# Fitting a helical minibinder to a fatty-acid oxidation protein

A phenylalanine on one of the target's helices offers its ring to both helices of a 69-residue minibinder. It marks one end of a site that runs across loops to a stretch of strand. The target is fatty-acid oxidation protein subunit alpha from Bacteroidota, possibly just one domain of it.

Target sequence: MEKLTRYQDAVINFMRRYVAETSQEIYHDEVQRRVLIDRENNSFQLLSSGWRGNHYLFGPIFHFDLIDGKIWIQCNNTEREIVDELMADGVDRQDIVLGFVAPAARAFSGFAVA

Starting binder: DNEQKKWDLTNALREKAVEYRILVVALKKAIDNGDSDEKKIEILRLMIEAAEEMIEIIKELIEVIKEDN

Here is the predicted structure of the unmutated complex.
């Protein structure tokens, strides 16, 4: 099994697991969460969209890009420890980039800088 | 819509807080390891930048909350 496909599966499985584990905790009337999977362009997102009462909400909960064999966590709008769950699924620590962290600070994260 | 703005700002604040925590841990390690003053100052400068961004986000959240009145 190629590394790229394994990493794609890891992020997809993480997002699906998150949705399953939190589905009983969500009370939003028309807010939906969609797992968007683009294996061709190596882009993966959990999108929240819809109305909560009279307020329209739209935006990513998670966004991942796979770039040059590494998983870039571009967005994490939760308290989940994504890196721990990815490493538990066999992703190497040095193949993870905290994309939402400023470039200069990444050197201190313990993950890859790029 | 002000609820979307609050959602976006709260998320940005959360992410910057993670960055700040990473830097706090790095500073503690640098002190414990006896790293150079220059390295410790580098980490402190990055902490200042992150804190300044968090302050600006908080100020904007206050303004958005006031607009809801």
């Amino acid at each position: 099994m190629e590394k790229l496909t394994r990493y794609q599966d890891a992020v997809i499985n993480f997002m699906r697991r998150y949705v399953a584990e939190t589905s009983q905790e969500i009370y939003h009337d028309e807010v939906q969460r969609r797992v968007l999977i683009d294996r061709e362009n190596n882009s993966f997102q959990l999108l929240s969209s819809g109305w909560r009462g009279n307020h329209y909400l739209f935006g990513p909960i998670f966004h991942f890009d796979l770039i040059d064999g590494k998983i870039w966590i571009q967005c994490n709008n939760t308290e989940r420890e994504i890196v721990d769950e990815l490493m538990a699924d066999g992703v190497d620590r040095q193949d993870i980039v905290l994309g939402f962290v400023a470039p200069a600070a990444r050197a201190f994260s313990g993950f890859a800088v790029a | 819509d002000n609820e979307q703005k609050k959602w976006d700002l709260t998320n940005a604040l959360r992410e910057k807080a993670v960055e700040y925590r990473i830097l706090v841990v790095a500073l503690k390690k640098a002190i414990d390891n006896g790293d150079s003053d220059e390295k410790k100052i580098e980490i402190l400068r990055l902490m200042i930048e992150a804190a300044e961004e968090m302050i600006e986000i908080i100020k904007e959240l206050i303004e958005v909350i006031k607009e809801d009145n």

None of these binders has been made or tested; all structures and outcomes are computed. Each mutant is compared with the reference, the best design so far, and its substitutions carry forward only if it becomes the new reference.

## Along the first helix

Binder E3 rests against target H55, and binder A26 against that phenylalanine, F108. Suppose E3S and A26N are present: is this a poorer binder? Yes, it is predicted to be. S3 gains a hydrogen bond to H55 and N26 one to the F108 backbone, but these may not repay the cost of taking polar groups out of water.

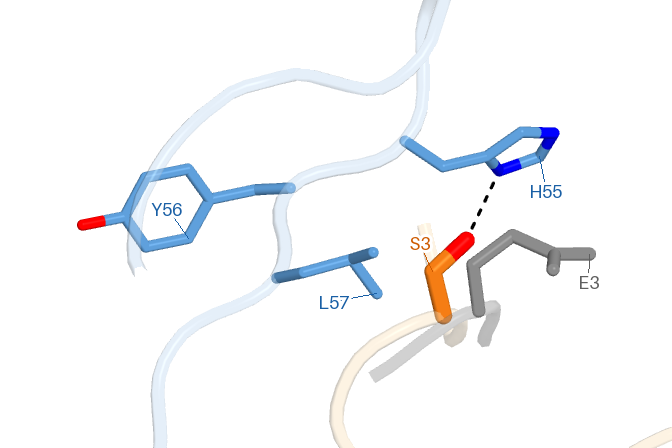
E3S beside target H55, Y56 and L57, with the old side chain gray, the new one orange and target residues blue. Only one of the repeated predictions is pictured each time, with dashes for its possible hydrogen bonds; the text follows the consensus of the predictions, so the two can differ.

Binder E19 lies against target V101 and A105 and hydrogen-bonds to the A102 backbone. Would E19V, together with E3H beside target H55, improve our hit? No, the prediction is a setback. The mutant cannot be placed reliably on the target, so there are no contacts to explain why.

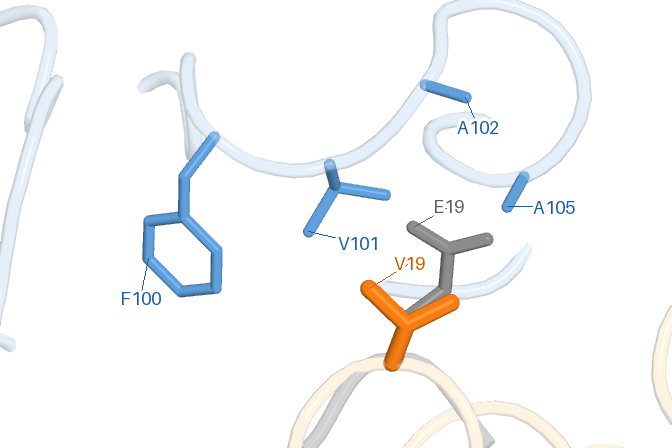
E19V with target F100, V101, A102 and A105.

Binder W7 leans on target G59, while binder L27 has no lasting contact. How do W7I and L27F affect the favourability of binding? It is predicted to stay about the same. I7 settles against target L57 instead, suggesting that a large ring is dispensable here.

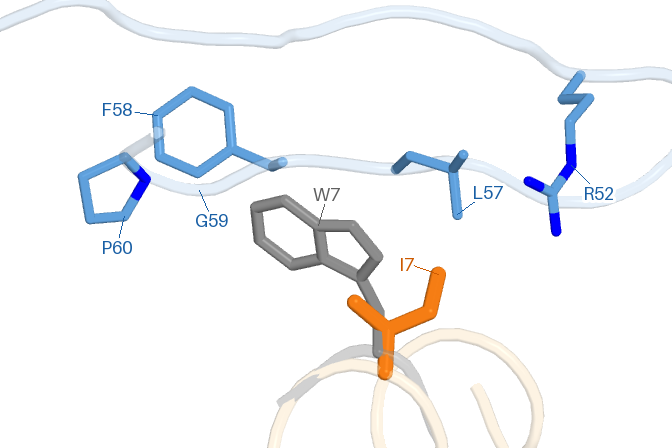
W7I with target R52 and L57 through P60.

Binder E15 touches target F100 and hydrogen-bonds to the N76 backbone. Suppose E15H joins W7I, which removes the ring from target G59: does binding suffer? No, it is predicted to improve, and this mutant becomes the reference. I7 again meets L57, while H15 keeps the glutamate's contacts, reaches target C75 and hydrogen-bonds to N77. The ring's mix of flat surface and polar nitrogens is a plausible cause, though E15H is never tried alone.

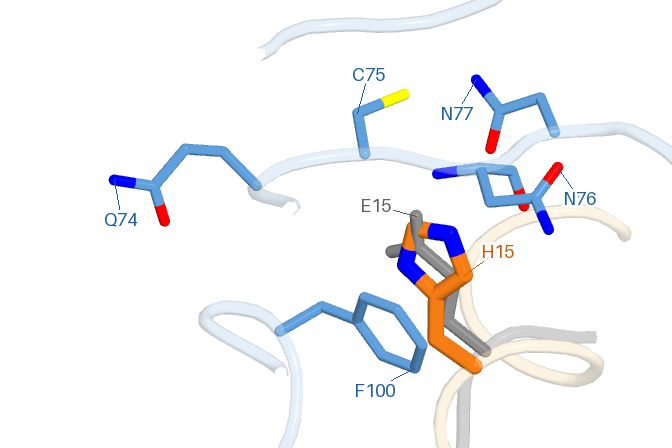
E15H with target Q74 through N77 and F100.

## The two ends of the site

Binder D1 hydrogen-bonds to target H55 and the Y56 backbone, and E42, on the binder's second helix, only grazes target F108. Would switching to D1S and E42Y improve our hit? No, it is modelled as a lateral change. Y42 lies against F108, but binder L23 loses that ring and S1 hardly reaches the target, so gains and losses may cancel.

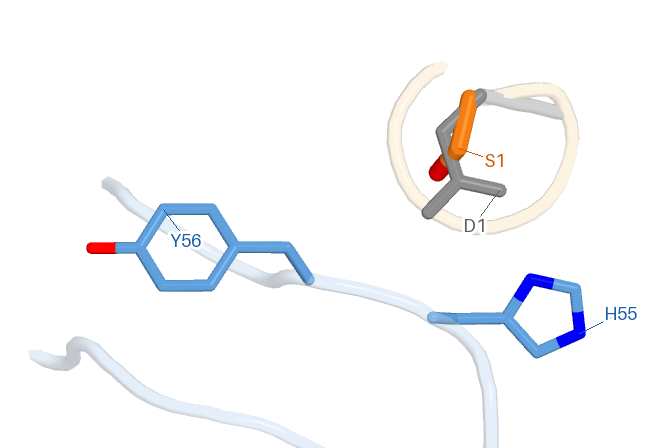
D1S with target H55 and Y56.

Now E42Y, at the fringe of target F108, comes with K59E, which replaces a lysine with no regular target partner. What happens to the favourability of binding? It goes up in the prediction, and both substitutions enter the reference. Y42 again meets F108 as binder L23 loses it, and E59 finds no partner. Ring-on-ring contact may help, but given the previous tie, the charge reversal or the retained D1 could matter too.

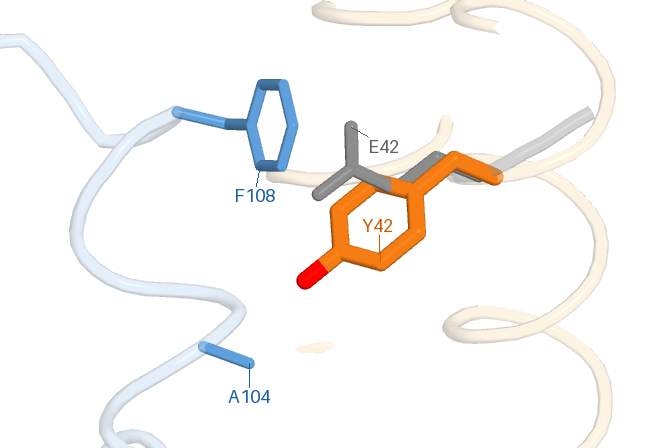
E42Y with target A104 and F108.

Binder Q4 touches target L57 and hydrogen-bonds to the F58 backbone. Would Q4W make a poorer binder? No, it is predicted to be about as good as before, and Q4 stays. Tryptophan spreads over target Y56, L57 and F58, but the hydrogen bond goes and binder I7 loses L57, which probably offsets the added surface.

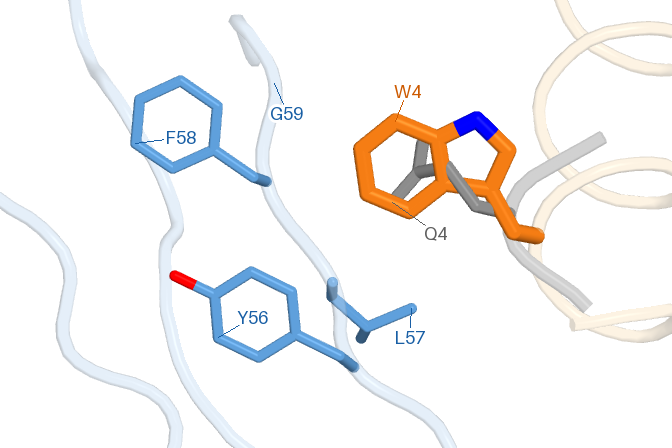
Q4W with target Y56 through G59.

## The target's loops and their flanks

Binder R14 forms a salt bridge with target E79, and binder H15 engages target C75, N76, N77 and F100. Would R14N with H15I be an improvement? No, it is a large predicted setback. N14 only brushes the target, and I15 keeps just F100. Losing the charge pair and the hydrogen bonds is the likely cause, though their shares cannot be separated.

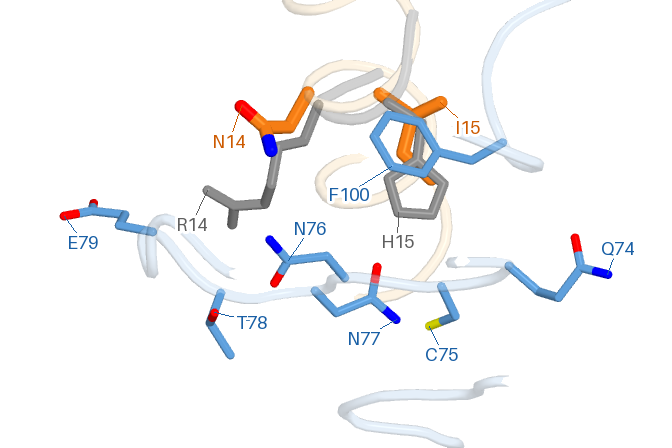
R14N and H15I with target Q74 through E79 and F100.

Binder I7 sits on target L57, two turns from the R14 salt bridge. How does binding respond to I7Y and R14Y? Its computed favourability falls sharply. Y7 reaches target G59 and hydrogen-bonds to the P60 backbone, but Y14 makes no consistent contact. The new interactions apparently cannot replace the old.

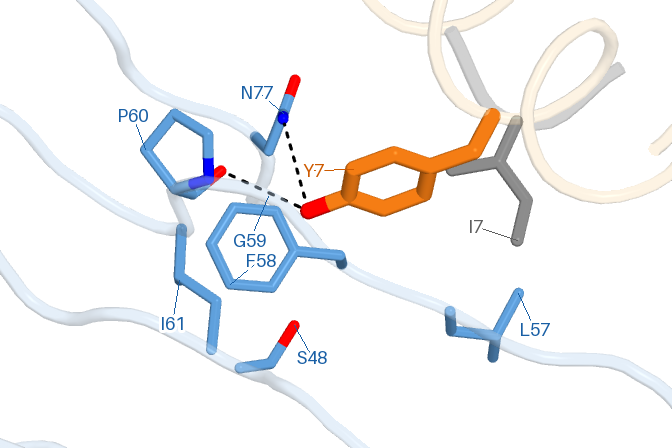
I7Y with target S48, L57 through I61 and N77.

Binder L23 touches target A105, while binder Q4 holds the target's F58 backbone. Suppose Q4F and L23F are present: is the binder poorer? Yes, predicted binding weakens. F23 covers target A104, A105 and F108, but F4 only skims F58, and binder I7 loses target L57. Losses along the strand may outweigh the broader helix contact.

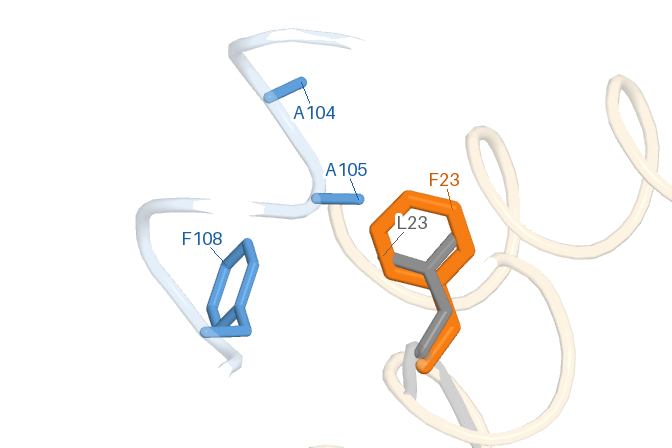
L23F with target A104, A105 and F108.

Binder E19 nestles among target V101, A102 and A105, hydrogen-bonding to the A102 backbone. Would E19I alone improve our hit? No, it is a severe predicted setback. I19 retains only V101, and binder L23 shifts from A105 to target F108. This spot seems to need glutamate's reach and its ability to accept a hydrogen bond.

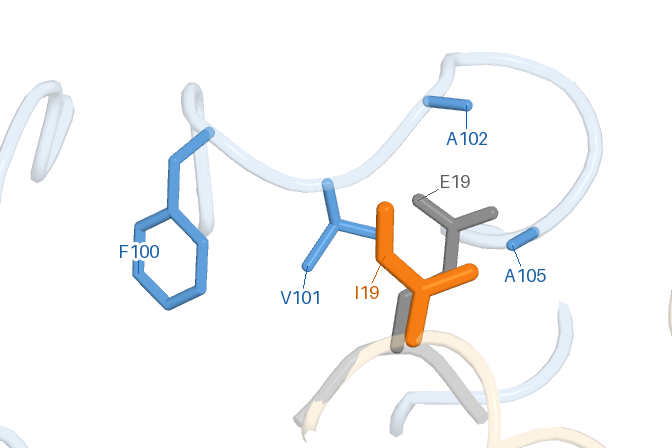
E19I with target F100, V101, A102 and A105.

Binder R14 pairs with target E79, and binder L23 rests on target A105. How do R14Y and L23I affect the favourability of binding? It is predicted to drop steeply. I23 keeps A105, while Y14 touches target T78 and hydrogen-bonds to its backbone. The missing salt bridge, common to every mutant that replaces R14, is the leading suspect.

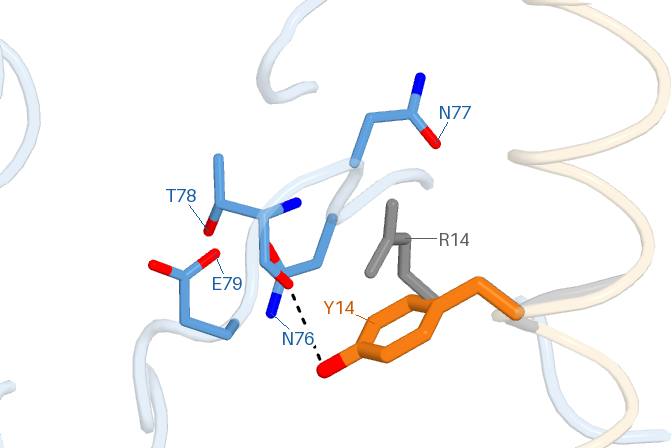
R14Y with target N76 through E79.

In this reference, binder E3 touches target H55 and forms a salt bridge with R52, while binder L23 still meets target A105. Would E3D with L23K make a poorer binder? Yes, a far poorer one by prediction. D3 hydrogen-bonds to H55 but loses R52, K23 scarcely reaches A105, and binder L46 leaves target A104. Both a shortened acid and a charge beside a nonpolar patch could contribute.

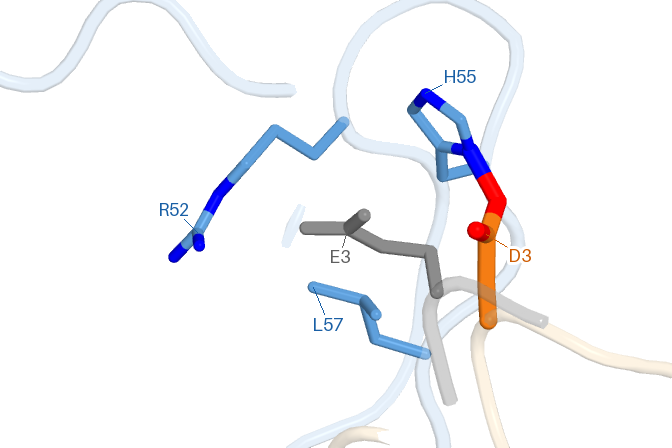
E3D with target R52, H55 and L57.

## Around the phenylalanine and away from the interface

Binder Y42 lies against target F108. Would swapping the reference for Y42F improve our hit? No, the computed result is a sideways move, so Y42 stays. F42 makes the same contact, suggesting that the hydroxyl adds little.

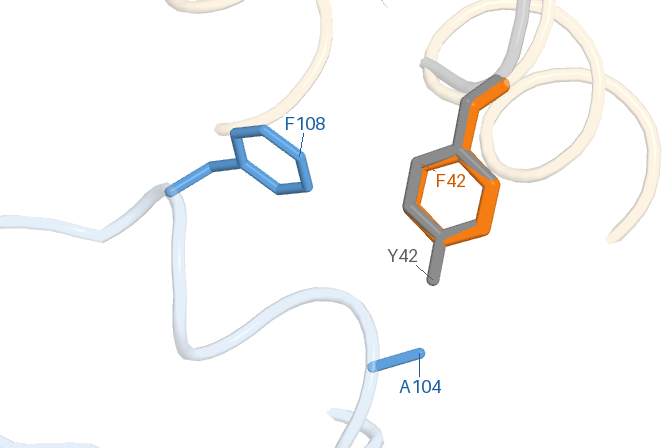
Y42F with target A104 and F108.

Binder N33, late in the first helix, has no persistent contact with the target. What does N33K do to the favourability of binding? The predicted favourability rises, making this the reference. K33 has no target partner either, although binder R14 now touches target N77 and hydrogen-bonds to its backbone. The contacts offer no direct explanation; lysine's charge or its greater preference for helices might act indirectly.

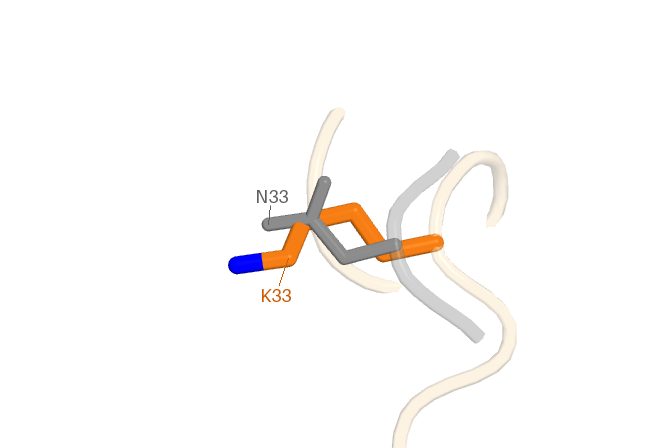
N33K, with no target residue near enough to draw.

Binder Q4 hydrogen-bonds to the target's F58 backbone, and binder I43 presses on target F108. Suppose Q4M and I43N are present: does binding suffer? Yes, heavily in the prediction, and no dependable bound arrangement emerges. Removing a polar link at one end and a hydrophobic contact at the other may loosen both, but neither substitution can be singled out.

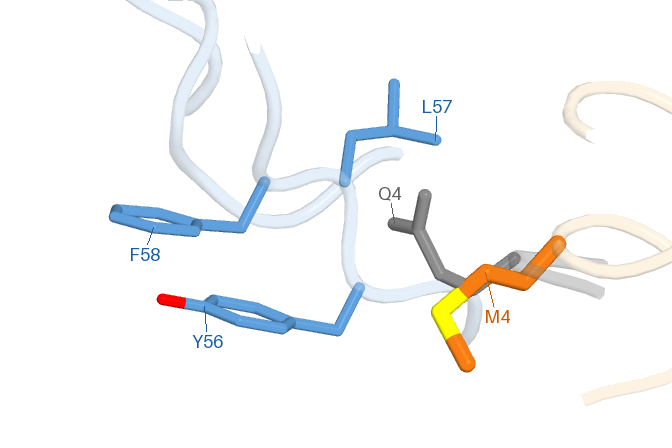
Q4M with target Y56, L57 and F58.

## The binder's acidic contacts

Binder D1 hydrogen-bonds to target H55, and binder E19 to the target's A102 backbone. Would D1S with E19K give a better hit? No, it is a major predicted setback. S1 still touches H55, and K19 touches target A102 and A105, but both hydrogen bonds vanish. Since D1S appeared earlier in a tie, suspicion falls on lysine, whose charged tip cannot accept a hydrogen bond.

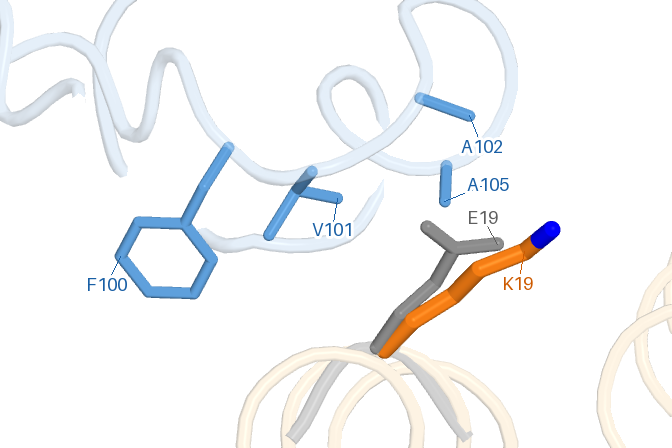
E19K with target F100, V101, A102 and A105.

Binder E3 now simply rests on target H55. How does E3D alone affect the favourability of binding? It is computed to go down. D3 adds a hydrogen bond to H55, while binder D1 loses its close packing there. Serine showed the same pattern, so a shorter side chain may disturb the fit around this histidine.

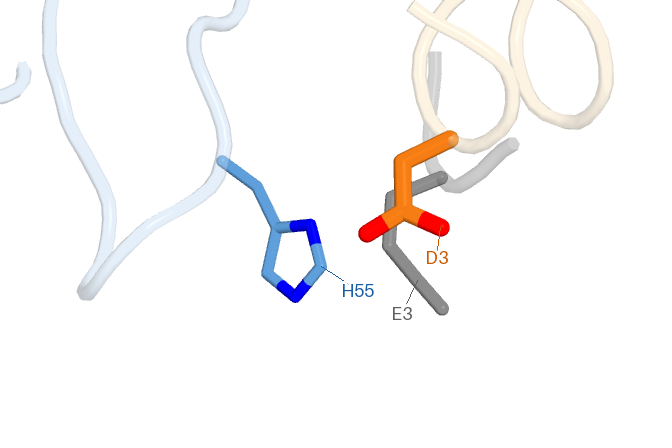
E3D with target H55.

Binder L46 touches target A104 and F108, close to where binder E19 holds the target's A102 backbone. Would E19S with L46M make a poorer binder? Yes, weaker binding is expected. M46 preserves leucine's contacts, but S19 hardly meets the loop, and binder R14 loses its hydrogen bond to target N77. Serine, though polar, is probably too short.

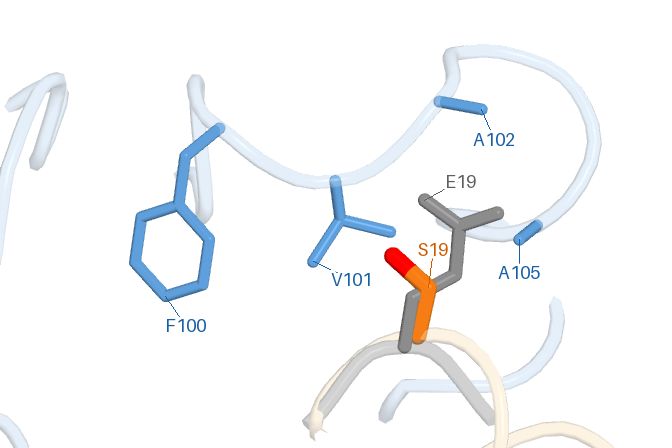
E19S with target F100, V101, A102 and A105.

## The whole interface

The best design carries W7I, E15H, N33K, E42Y and K59E. It is predicted to bind far better than the starting binder, and its interface is modelled with confidence.

Final binder: DNEQKKIDLTNALRHKAVEYRILVVALKKAIDKGDSDEKKIYILRLMIEAAEEMIEIIEELIEVIKEDN

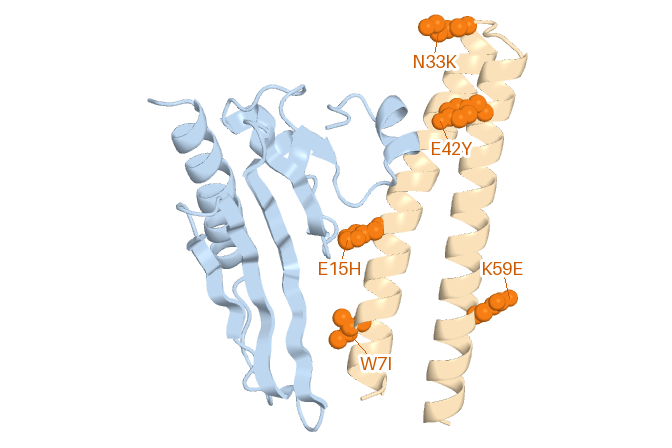
The final complex, with the target pale blue, the binder pale orange and side chains that differ from the start as orange spheres.

The predictions favour a binder with well-placed polar groups facing the target's loops. That means arginine at 14 to pair with target E79, histidine at 15 to lie against target C75 and F100 while bonding to N76 and N77, and glutamate at 19 to reach the target's A102 backbone. Every mutant that gives up one of these fares worse, though only position 19 is tested alone.

Around target F108 and its neighbouring alanines, they favour nonpolar surface, supplied by binder I22, L23, A26, I43 and L46, with tyrosine or phenylalanine serving about equally at 42. Along the strand, the favoured design places glutamate at 3 against target H55, isoleucine at 7 against target L57, and glutamine at 4 by the target's F58 backbone, where tryptophan is also tolerated.

They argue against shortening binder E3, replacing R14 or E19 and, more tentatively, putting polar side chains into the nonpolar patch. An extra hydrogen bond or a larger ring is worth weighing against the contacts it displaces.